# Design review: a minibinder for a Coriobacteriales acetyltransferase

The target was a GCN5-related N-acetyltransferase from Coriobacteriales, or possibly one domain of it.

Target sequence: MPQATSGVIHRPFEDADFDAVVDICVRIWCTGVEGVYDRMIFGRVMTAGALRRSQIATVATKDGVVVGACFGGLSQGGSSTTNEVWSVRFDELMTIARKRAKIGGIEVEETLFSRLRMYTTADVFISFGYTNAESEVNLLVVDPRHMHEGIGTRLFEDMVLALCSEDAHGCFVVLREDYDLEFFEHRGLSCIQRKGGASGDTGDRVIYLYGRRL

Starting binder, 71 residues: MLKKLERTLKALKEGTPDVDEAIEVLKEYLDKKYIGDEDEGPATPEERKVGMEVLKELRKKHVEALKEAFL

Predicted starting complex, target first:
């Protein structure tokens, strides 16, 4: 049943929504890369990277326009469950991103390796099999022009319900210091681990691992 | 990559590992999983199987080193 609050409808993600979700990611997260071409590459990497690890994918629409998205995944046996179609698409995008990182300057290279560190942090955490590692919120974005309308909260709460219905007893999210950490704290997540920044690393951003029981 | 992973797994199981080297091999594998290798291409099914076993053995026998490197 669609969620209709203030004209906002929540529904499953469809492949046709991909470019719209990418546009939101670019607007929010890819501002540290100056070139439009490279921003689009990393927006696509982020979106496909989340889809490849997700079994639950929803969008929020307003007047037929995608204004938010949330993707979540389950893990079994110490590894994430993958979507084969999006895994192929993600591999193709990472090949492009790798080639750009070789010639696009330090900003592009740092962006690629920041993404890799976030992915490998998640992989290692999942391998531990803690309760909070049973599921992951892989993407949560809201178009900044629609902030403060409760869209993000509803997307996350619907995700929690869906993960619970799949018998997950906990979830986690991998965040950077420039993400809205307080949003997740208000949703009951707490910091499990903080890595980077304090060691004097050569510009690596702090990566946080936040989680909660479900 | 497969030969490195197999040697590392053997050393971990037999109790003779260079743990720092094992962590570096795991990092190389995890990177290959996501961006491939320029010369070898994407991680193969065999590499993924053995790479998972290396991670499992490090978690089991060297948990603090694994946490320090990744968590």
């Amino acid at each position: 049943m669609p969620q209709a609050t203030s004209g906002v409808i929540h529904r499953p993600f469809e492949d046709a929504d991909f470019d719209a979700v990418v546009d939101i990611c670019v607007r929010i997260w890819c501002t540290g890369v100056e070139g439009v071409y490279d921003r689009m590459i990393f927006g696509r990497v982020m979106t496909a990277g989340a889809l490849r690890r997700s079994q639950i994918a929803t969008v929020a629409t307003k007047d037929g326009v995608v204004v938010g998205a949330c993707f979540g995944g389950l893990s079994q046996g110490g590894s994430s469950t993958t979507n084969e179609v999006w895994s192929v698409r993600f591999d193709e995008l990472m090949t492009i991103a790798r080639k750009r990182a070789k010639i696009g300057g330090i900003e592009v290279e740092e962006t690629l390796f920041s993404r890799l560190r976030m992915y490998t942090t998640a992989d290692v955490f999942i391998s531990f099999g803690y309760t909070n590692a049973e599921s992951e919120v892989n993407l949560l974005v809201v178009d900044p022009r629609h902030m403060h309308e409760g869209i993000g909260t509803r997307l996350f709460e619907d995700m929690v319900l869906a993960l619970c219905s799949e018998d997950a007893h906990g979830c986690f999210v991998v965040l950077r210091e420039d993400y809205d950490l307080e949003f997740f704290e208000h949703r009951g997540l707490s910091c499990i681990q903080r890595k980077g920044g304090a060691s004097g690393d050569t510009g690596d951003r702090v990566i946080y691992l936040y989680g909660r029981r479900l | 990559m497969l030969k490195k992973l197999e040697r590392t797994l053997k050393a971990l199981k037999e109790g003779t590992p260079d743990v720092d080297e094992a962590i570096e091999v795991l990092k190389e594998y995890l990177d290959k999983k996501y961006i491939g290798d320029e010369d070898e291409g994407p991680a193969t099914p065999e590499e993924r199987k053995v790479g998972m076993e290396v991670l499992k053995e490090l978690r089991k026998k060297h948990v603090e080193a694994l946490k320090e490197a990744f968590l």

The target's site was largely helical. One stretch ran from L112 through L116, Y119, T120, D123, V124 and S127 to F128, with R52, R53, F90, M94, R98 and K102 supplying further helical surface. A loop around G78 and S79 and a strand carrying Q193 and K195 also contributed.

The starting binder presented Y34 and I35 from helix 2 to the area around target L116, while its K33 and E38 formed salt bridges with target D123 and K102, respectively. Helix 3 met target S127, and helix 4 and the terminal residue reached V124, F128 and the strand. All structures and effects on binding were computed, and none was measured.

## Mutant 1: F70->V

F70->V gave a much worse predicted binder. In helix 4, binder F70 had rested against target V124, and with valine there the complex could not be placed reliably. Valine is hydrophobic but much shorter, so it probably could not fill the space the ring had occupied.

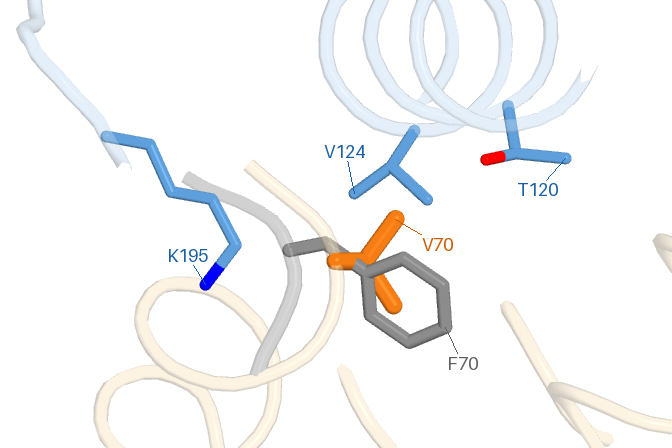
F70->V overlaid on the earlier pose, with the old side chain in gray, the new one in orange and target T120, V124 and K195 in blue. Here and below, any dashes link polar atoms that lie close in one sampled model; only those that persist from model to model count as bonds in the text.

## Mutant 2: G36->R/F70->I

The G36->R/F70->I variant was expected to bind far more weakly than the running best. Binder G36, in a loop, had only grazed target R98, while F70 had covered target V124. No dependable pose emerged. Arginine may have repelled R98 or strained the loop, and isoleucine may have been a poor substitute for the ring, but these effects could not be separated.

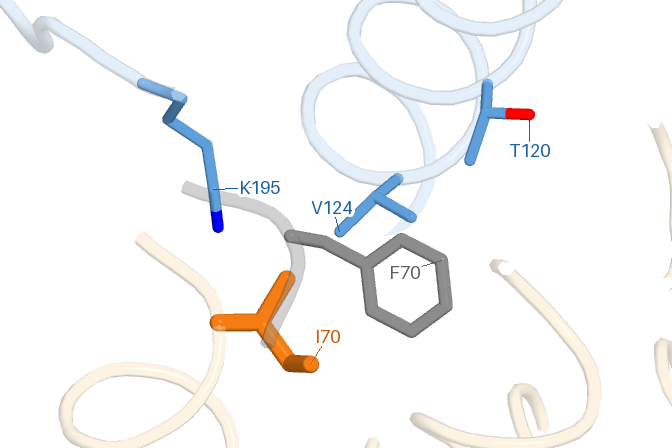
F70->I near target T120, V124 and K195.

## Mutant 3: E68->W

With E68->W, modelled engagement with the target faded sharply. Binder E68, in helix 4, had hydrogen-bonded to target K195 through its backbone, which tryptophan could in principle also do. That contact therefore did not explain why the mutant lacked a settled pose.

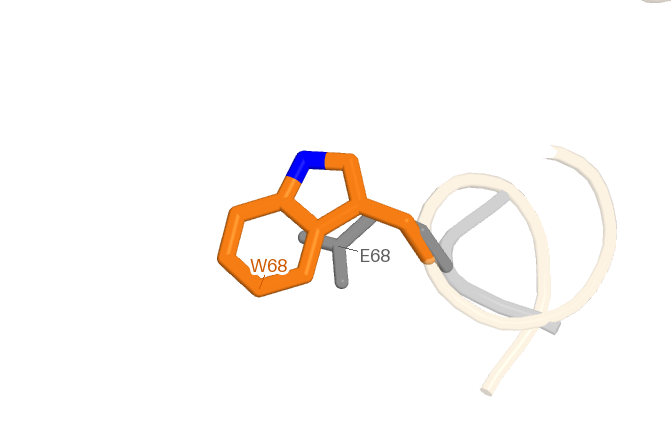
E68->W overlaid on the earlier pose, with no target residue close enough to draw.

## Mutant 4: M52->Y

Against the running best, M52->Y roughly tied on predicted affinity and was not kept. Binder M52, in helix 3, had just brushed target S79, and tyrosine found no lasting partner. Elsewhere, binder I35 gained packing against target R98 and F113, while Y34 lost its hydrogen bond to target R53. Position 52 seemed peripheral enough to accept a ring.

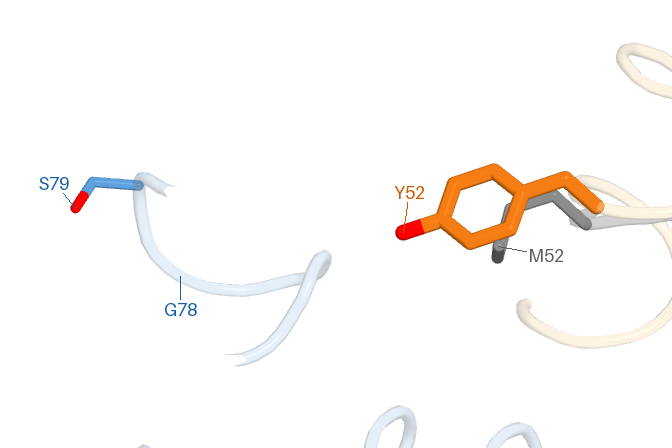
M52->Y beside target G78 and S79.

## Mutant 5: Y34->G

Y34->G was predicted to make a far looser binder than the running best. Binder Y34 had hydrogen-bonded to target R53 and D123 and nestled among F90, L116, Y119, T120 and D123. Tyrosine suits such a mixed surface by pairing a ring with a polar hydroxyl. Glycine removed both and may also have destabilized helix 2, and the binding mode became uncertain.

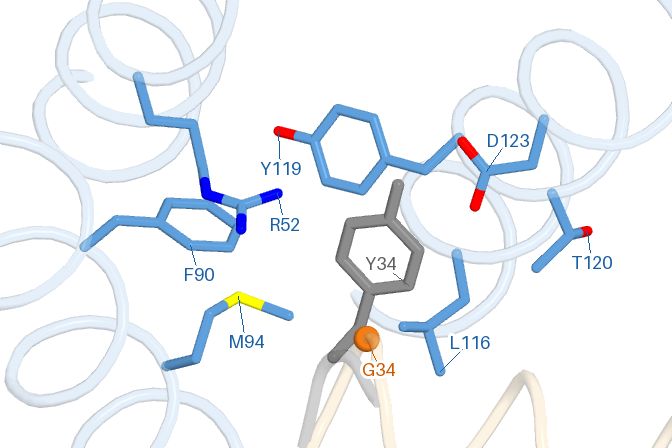
Y34->G overlaid on the earlier pose among target residues including F90, L116, Y119, T120 and D123.

## Mutant 6: R59->A

R59->A gave a much better predicted binder and replaced the start as the running best. In helix 3, binder R59 had lain against target S127 and F128 and hydrogen-bonded to the S127 backbone. Alanine lost the bond but still touched both residues.

Binder I35, P42 and M52 gained contacts with target R98, D91 and S79, respectively, while L71 left target F125. A smaller side chain plausibly let the binder settle more comfortably across the site.

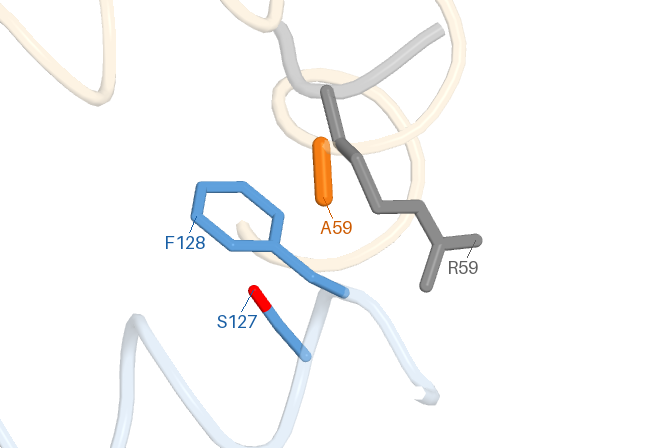
R59->A facing target S127 and F128.

## Mutant 7: L55->S/L66->V

The L55->S/L66->V variant was expected to show far weaker binding than the running best. Binder L55 had contacted target D123, V124 and S127 from helix 3, and L66 had met V124 and F128 from helix 4. The mutant had no trustworthy placement. Both swaps removed nonpolar bulk over the same target helix, and either could have been responsible.

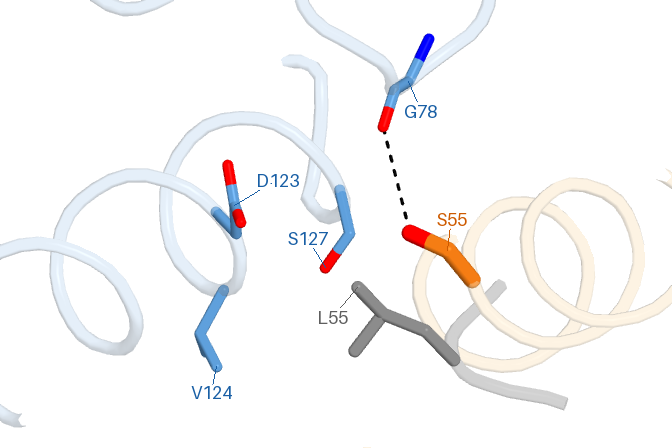
L55->S near target G78, D123, V124 and S127.

## Mutant 8: A59->S

With A59->S, computed engagement intensified, making this the running best. Binder S59 kept the contacts with target S127 and F128 and restored a hydrogen bond to the S127 backbone. Packing of binder I35 on target R98 and of binder K56 on target G78 was lost. Serine may have helped by supplying the bond without arginine's bulk.

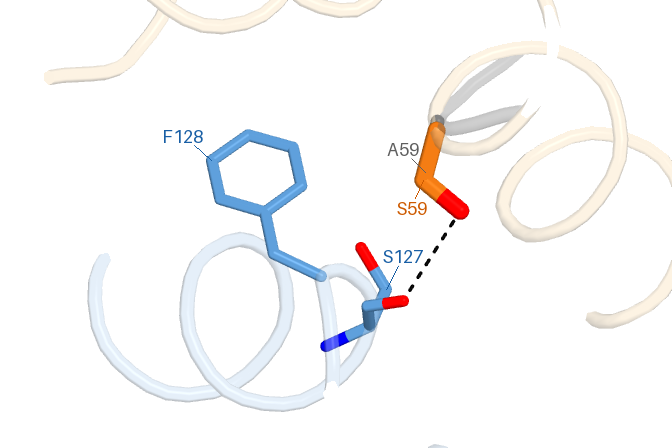
A59->S facing target S127 and F128.

## Mutant 9: L66->F/F70->A

Against the running best, L66->F/F70->A lost heavily on predicted affinity. Binder L66 had touched target V124 and F128, while F70 had touched V124 and bonded through its backbone to target K195. The mutant could not be positioned with confidence. A ring one turn earlier in helix 4 apparently did not replace the one removed, although neither swap was tested alone.

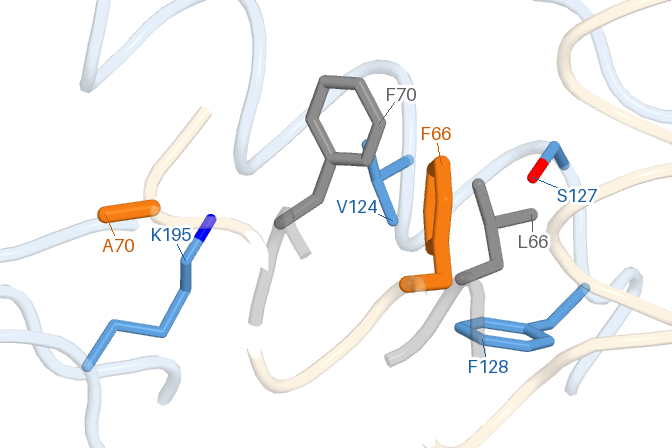
L66->F/F70->A near target V124, S127, F128 and K195.

## Mutant 10: F70->D

F70->D made the modelled binder far looser than the running best. With no reliable pose, neither the ring's former contact with target V124 nor the backbone bond to target K195 could be traced. Aspartate might seem a partner for that lysine, but a short, charged group probably suited V124 poorly. As with valine, the result suggested a need for a large nonpolar side chain.

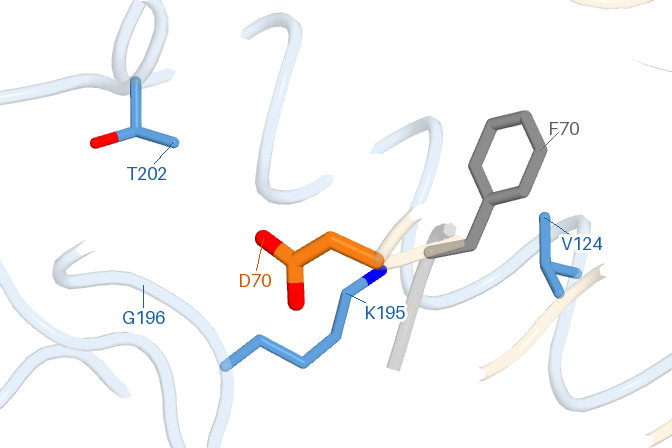
F70->D near target V124, K195, G196 and T202.

## Mutant 11: I35->K

I35->K gave a much worse predicted binder. This helix 2 position kept its backbone hydrogen bond to target R98, but its side-chain contact shifted from target F113 to L116. A close approach of like charges, binder R48 and target R52, also disappeared. The likely cost was placing a positive charge on a hydrophobic patch close to R98.

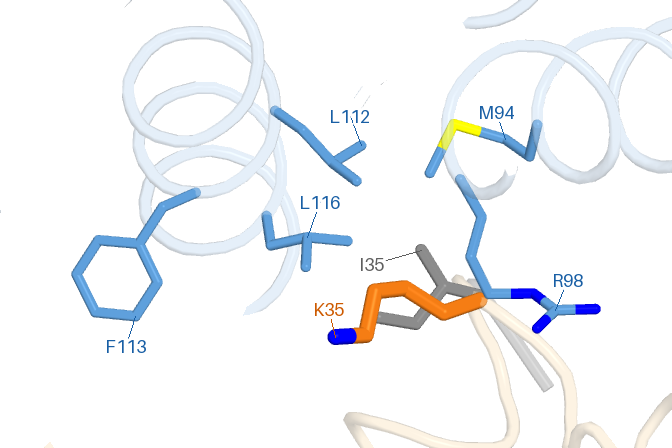
I35->K among target M94, R98, L112, F113 and L116.

## Mutant 12: L55->M/L71->R

The L55->M/L71->R variant was expected to bind much more weakly than the running best. Binder L55 had met target V124 and S127. The terminal L71 had leaned on target V124, F128 and Q193, with its backbone bonded to Q193. No clear binding mode remained. Arginine looked ill-suited to that largely nonpolar spot, but methionine could also have contributed.

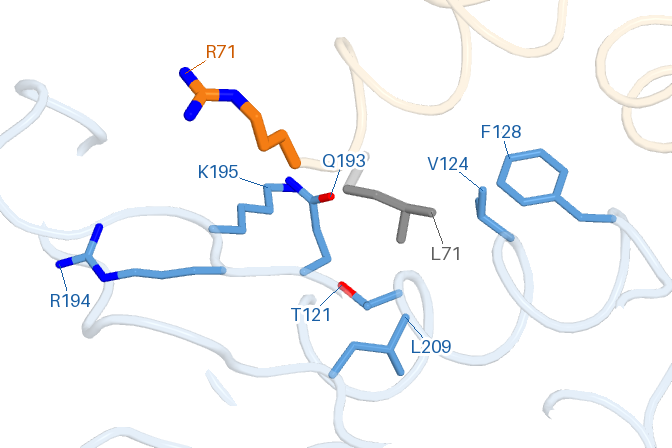
L71->R overlaid on the earlier pose near target residues including T121, V124, F128 and Q193.

## Mutant 13: S59->Y/F70->L

With S59->Y/F70->L, predicted engagement fell steeply. Binder S59 had fitted against target S127 and F128, bonding to the S127 backbone, and F70 had covered target V124. The new contacts could not be established. Tyrosine may have crowded a position where small residues had fared better, and leucine may have supplied too little surface.

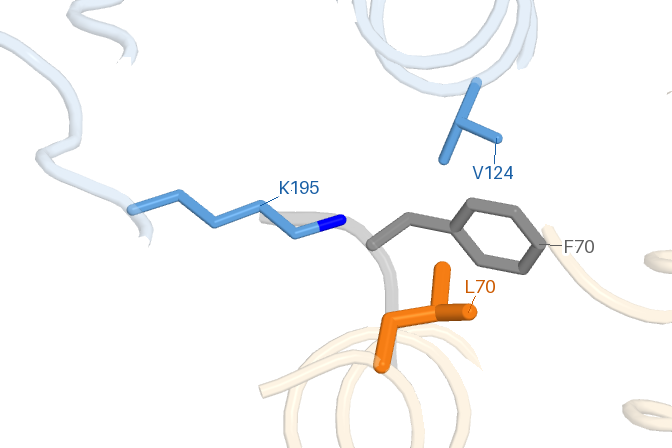
F70->L overlaid on the earlier pose beside target V124 and K195.

## Mutant 14: K56->D

Against the running best, K56->D lost by a wide margin on computed affinity. Binder K56 had reached from helix 3 to hydrogen-bond with the backbone of target G77, whereas aspartate made no persistent contact. It is shorter and cannot donate such a bond, which may have loosened the hold on that loop.

Binder M52 also lost target S79, and Y34 lost its bond to target R53. Renewed packing of binder I35 on target R98 and the separation of binder R48 from target R52 did not compensate.

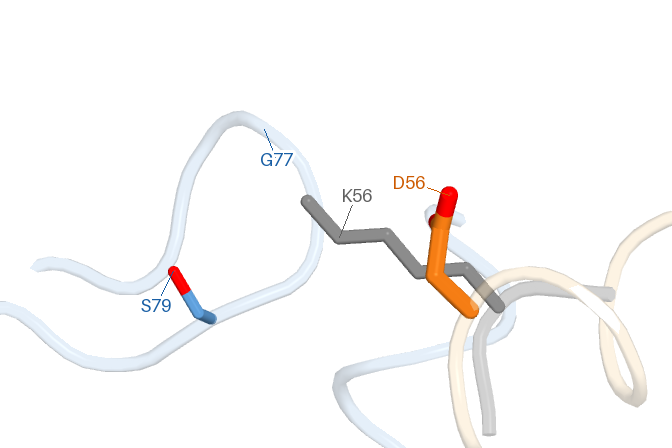
K56->D near target G77 and S79.

## Mutant 15: K33->L/S59->A

K33->L/S59->A was predicted to make a tighter binder and became the running best. In helix 2, binder position 33 traded a salt bridge with target D123 for packing against G78 and S79. A59 gave up the bond to target S127 but still touched S127 and F128. Binder Y29 gained a hydrogen bond to target S79, I35 left target F113, and R48 no longer sat close to target R52.

This design differed from mutant 6 only by K33->L and outranked that design's successor. That pointed to leucine as the useful swap, perhaps through a closer fit to the target loop.

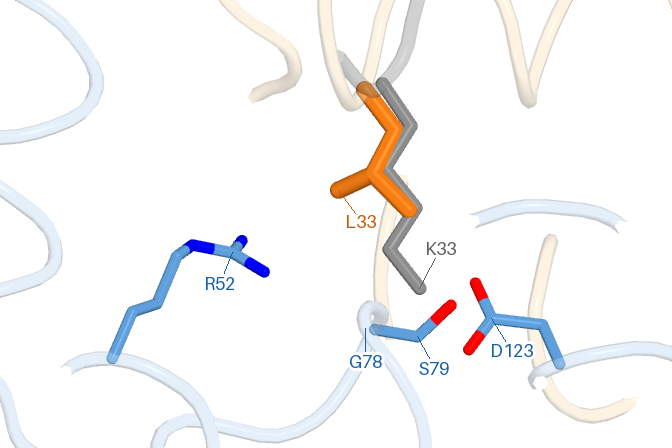
K33->L near target R52, G78, S79 and D123.

## Mutant 16: R48->S

R48->S gave a much worse predicted binder. Binder R48, in helix 3, had rested on target S79, and serine held no stable contact. Binder Y29, L33 and M52 all lost S79 too, although L55 gained target V124. The long arginine side chain may have supported the whole cluster around that loop.

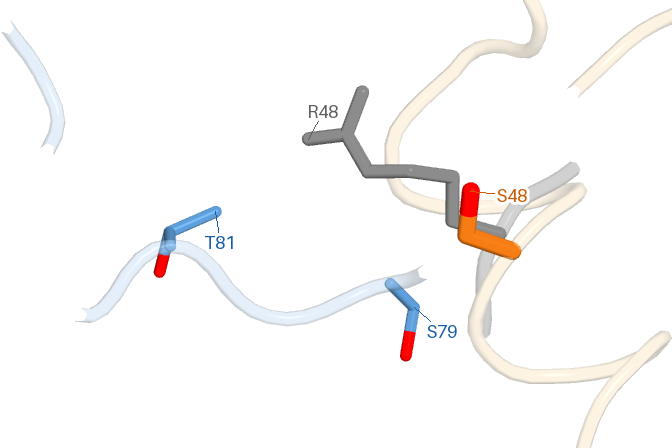
R48->S near target S79 and T81.

## Mutant 17: L55->N/L71->W

The L55->N/L71->W variant was expected to show far weaker binding than the running best. Binder L55 had lain against target D123 and S127, and L71 against T121, V124, F128 and Q193. The mutant's placement was unresolved. Asparagine's polarity, tryptophan's bulk or both could have spoiled the fit of the two leucines.

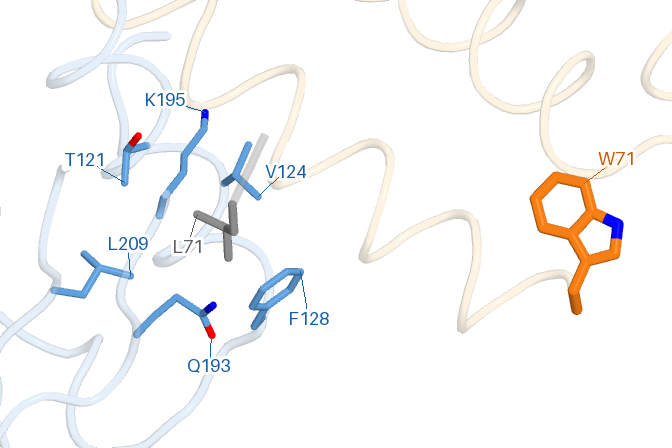
L71->W overlaid on the earlier pose near target residues including T121, V124, F128 and Q193.

## The final design and what the target wanted

The best design overall was mutant 15, which carried K33->L/R59->A relative to the start and was predicted to bind far better than it.

Final sequence: MLKKLERTLKALKEGTPDVDEAIEVLKEYLDKLYIGDEDEGPATPEERKVGMEVLKELAKKHVEALKEAFL

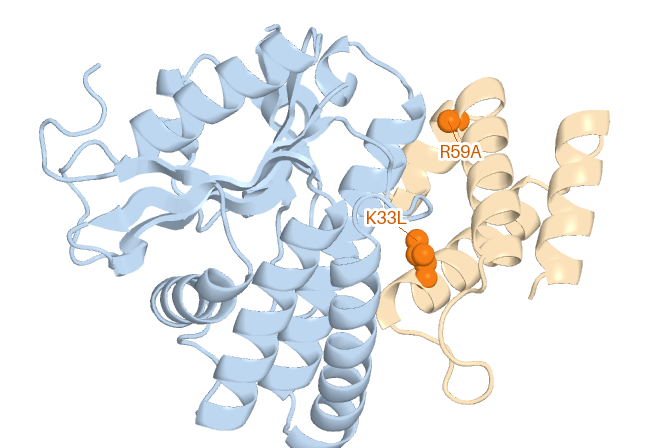
The final complex, with the target in pale blue, the binder in pale orange and side chains that differ from the start as orange spheres.

The predictions favored two aromatic anchors on the binder: Y34 for the mixed surface around target R53, L116 and D123, and F70 against target V124. Beside Y34, they preferred isoleucine to lysine at position 35. Binder L55, V63, L66 and L71 extended the nonpolar cover from target D123 to F128, although the leucines were changed only in double mutants and V63 was never varied.

At binder position 59, facing target S127 and F128, the predictions favored a small residue. Serine beat alanine in the direct comparison but was not tried alongside L33. Along the target's G77 to S79 loop, they favored leucine at binder position 33 and the long, basic R48 and K56, while position 52 tolerated tyrosine.

They weighed against shrinking either aromatic anchor, putting charge at binder positions 35 or 70, and replacing R48 or K56 with a short polar or acidic residue. They also disfavored tryptophan at position 68, for reasons the contacts left open.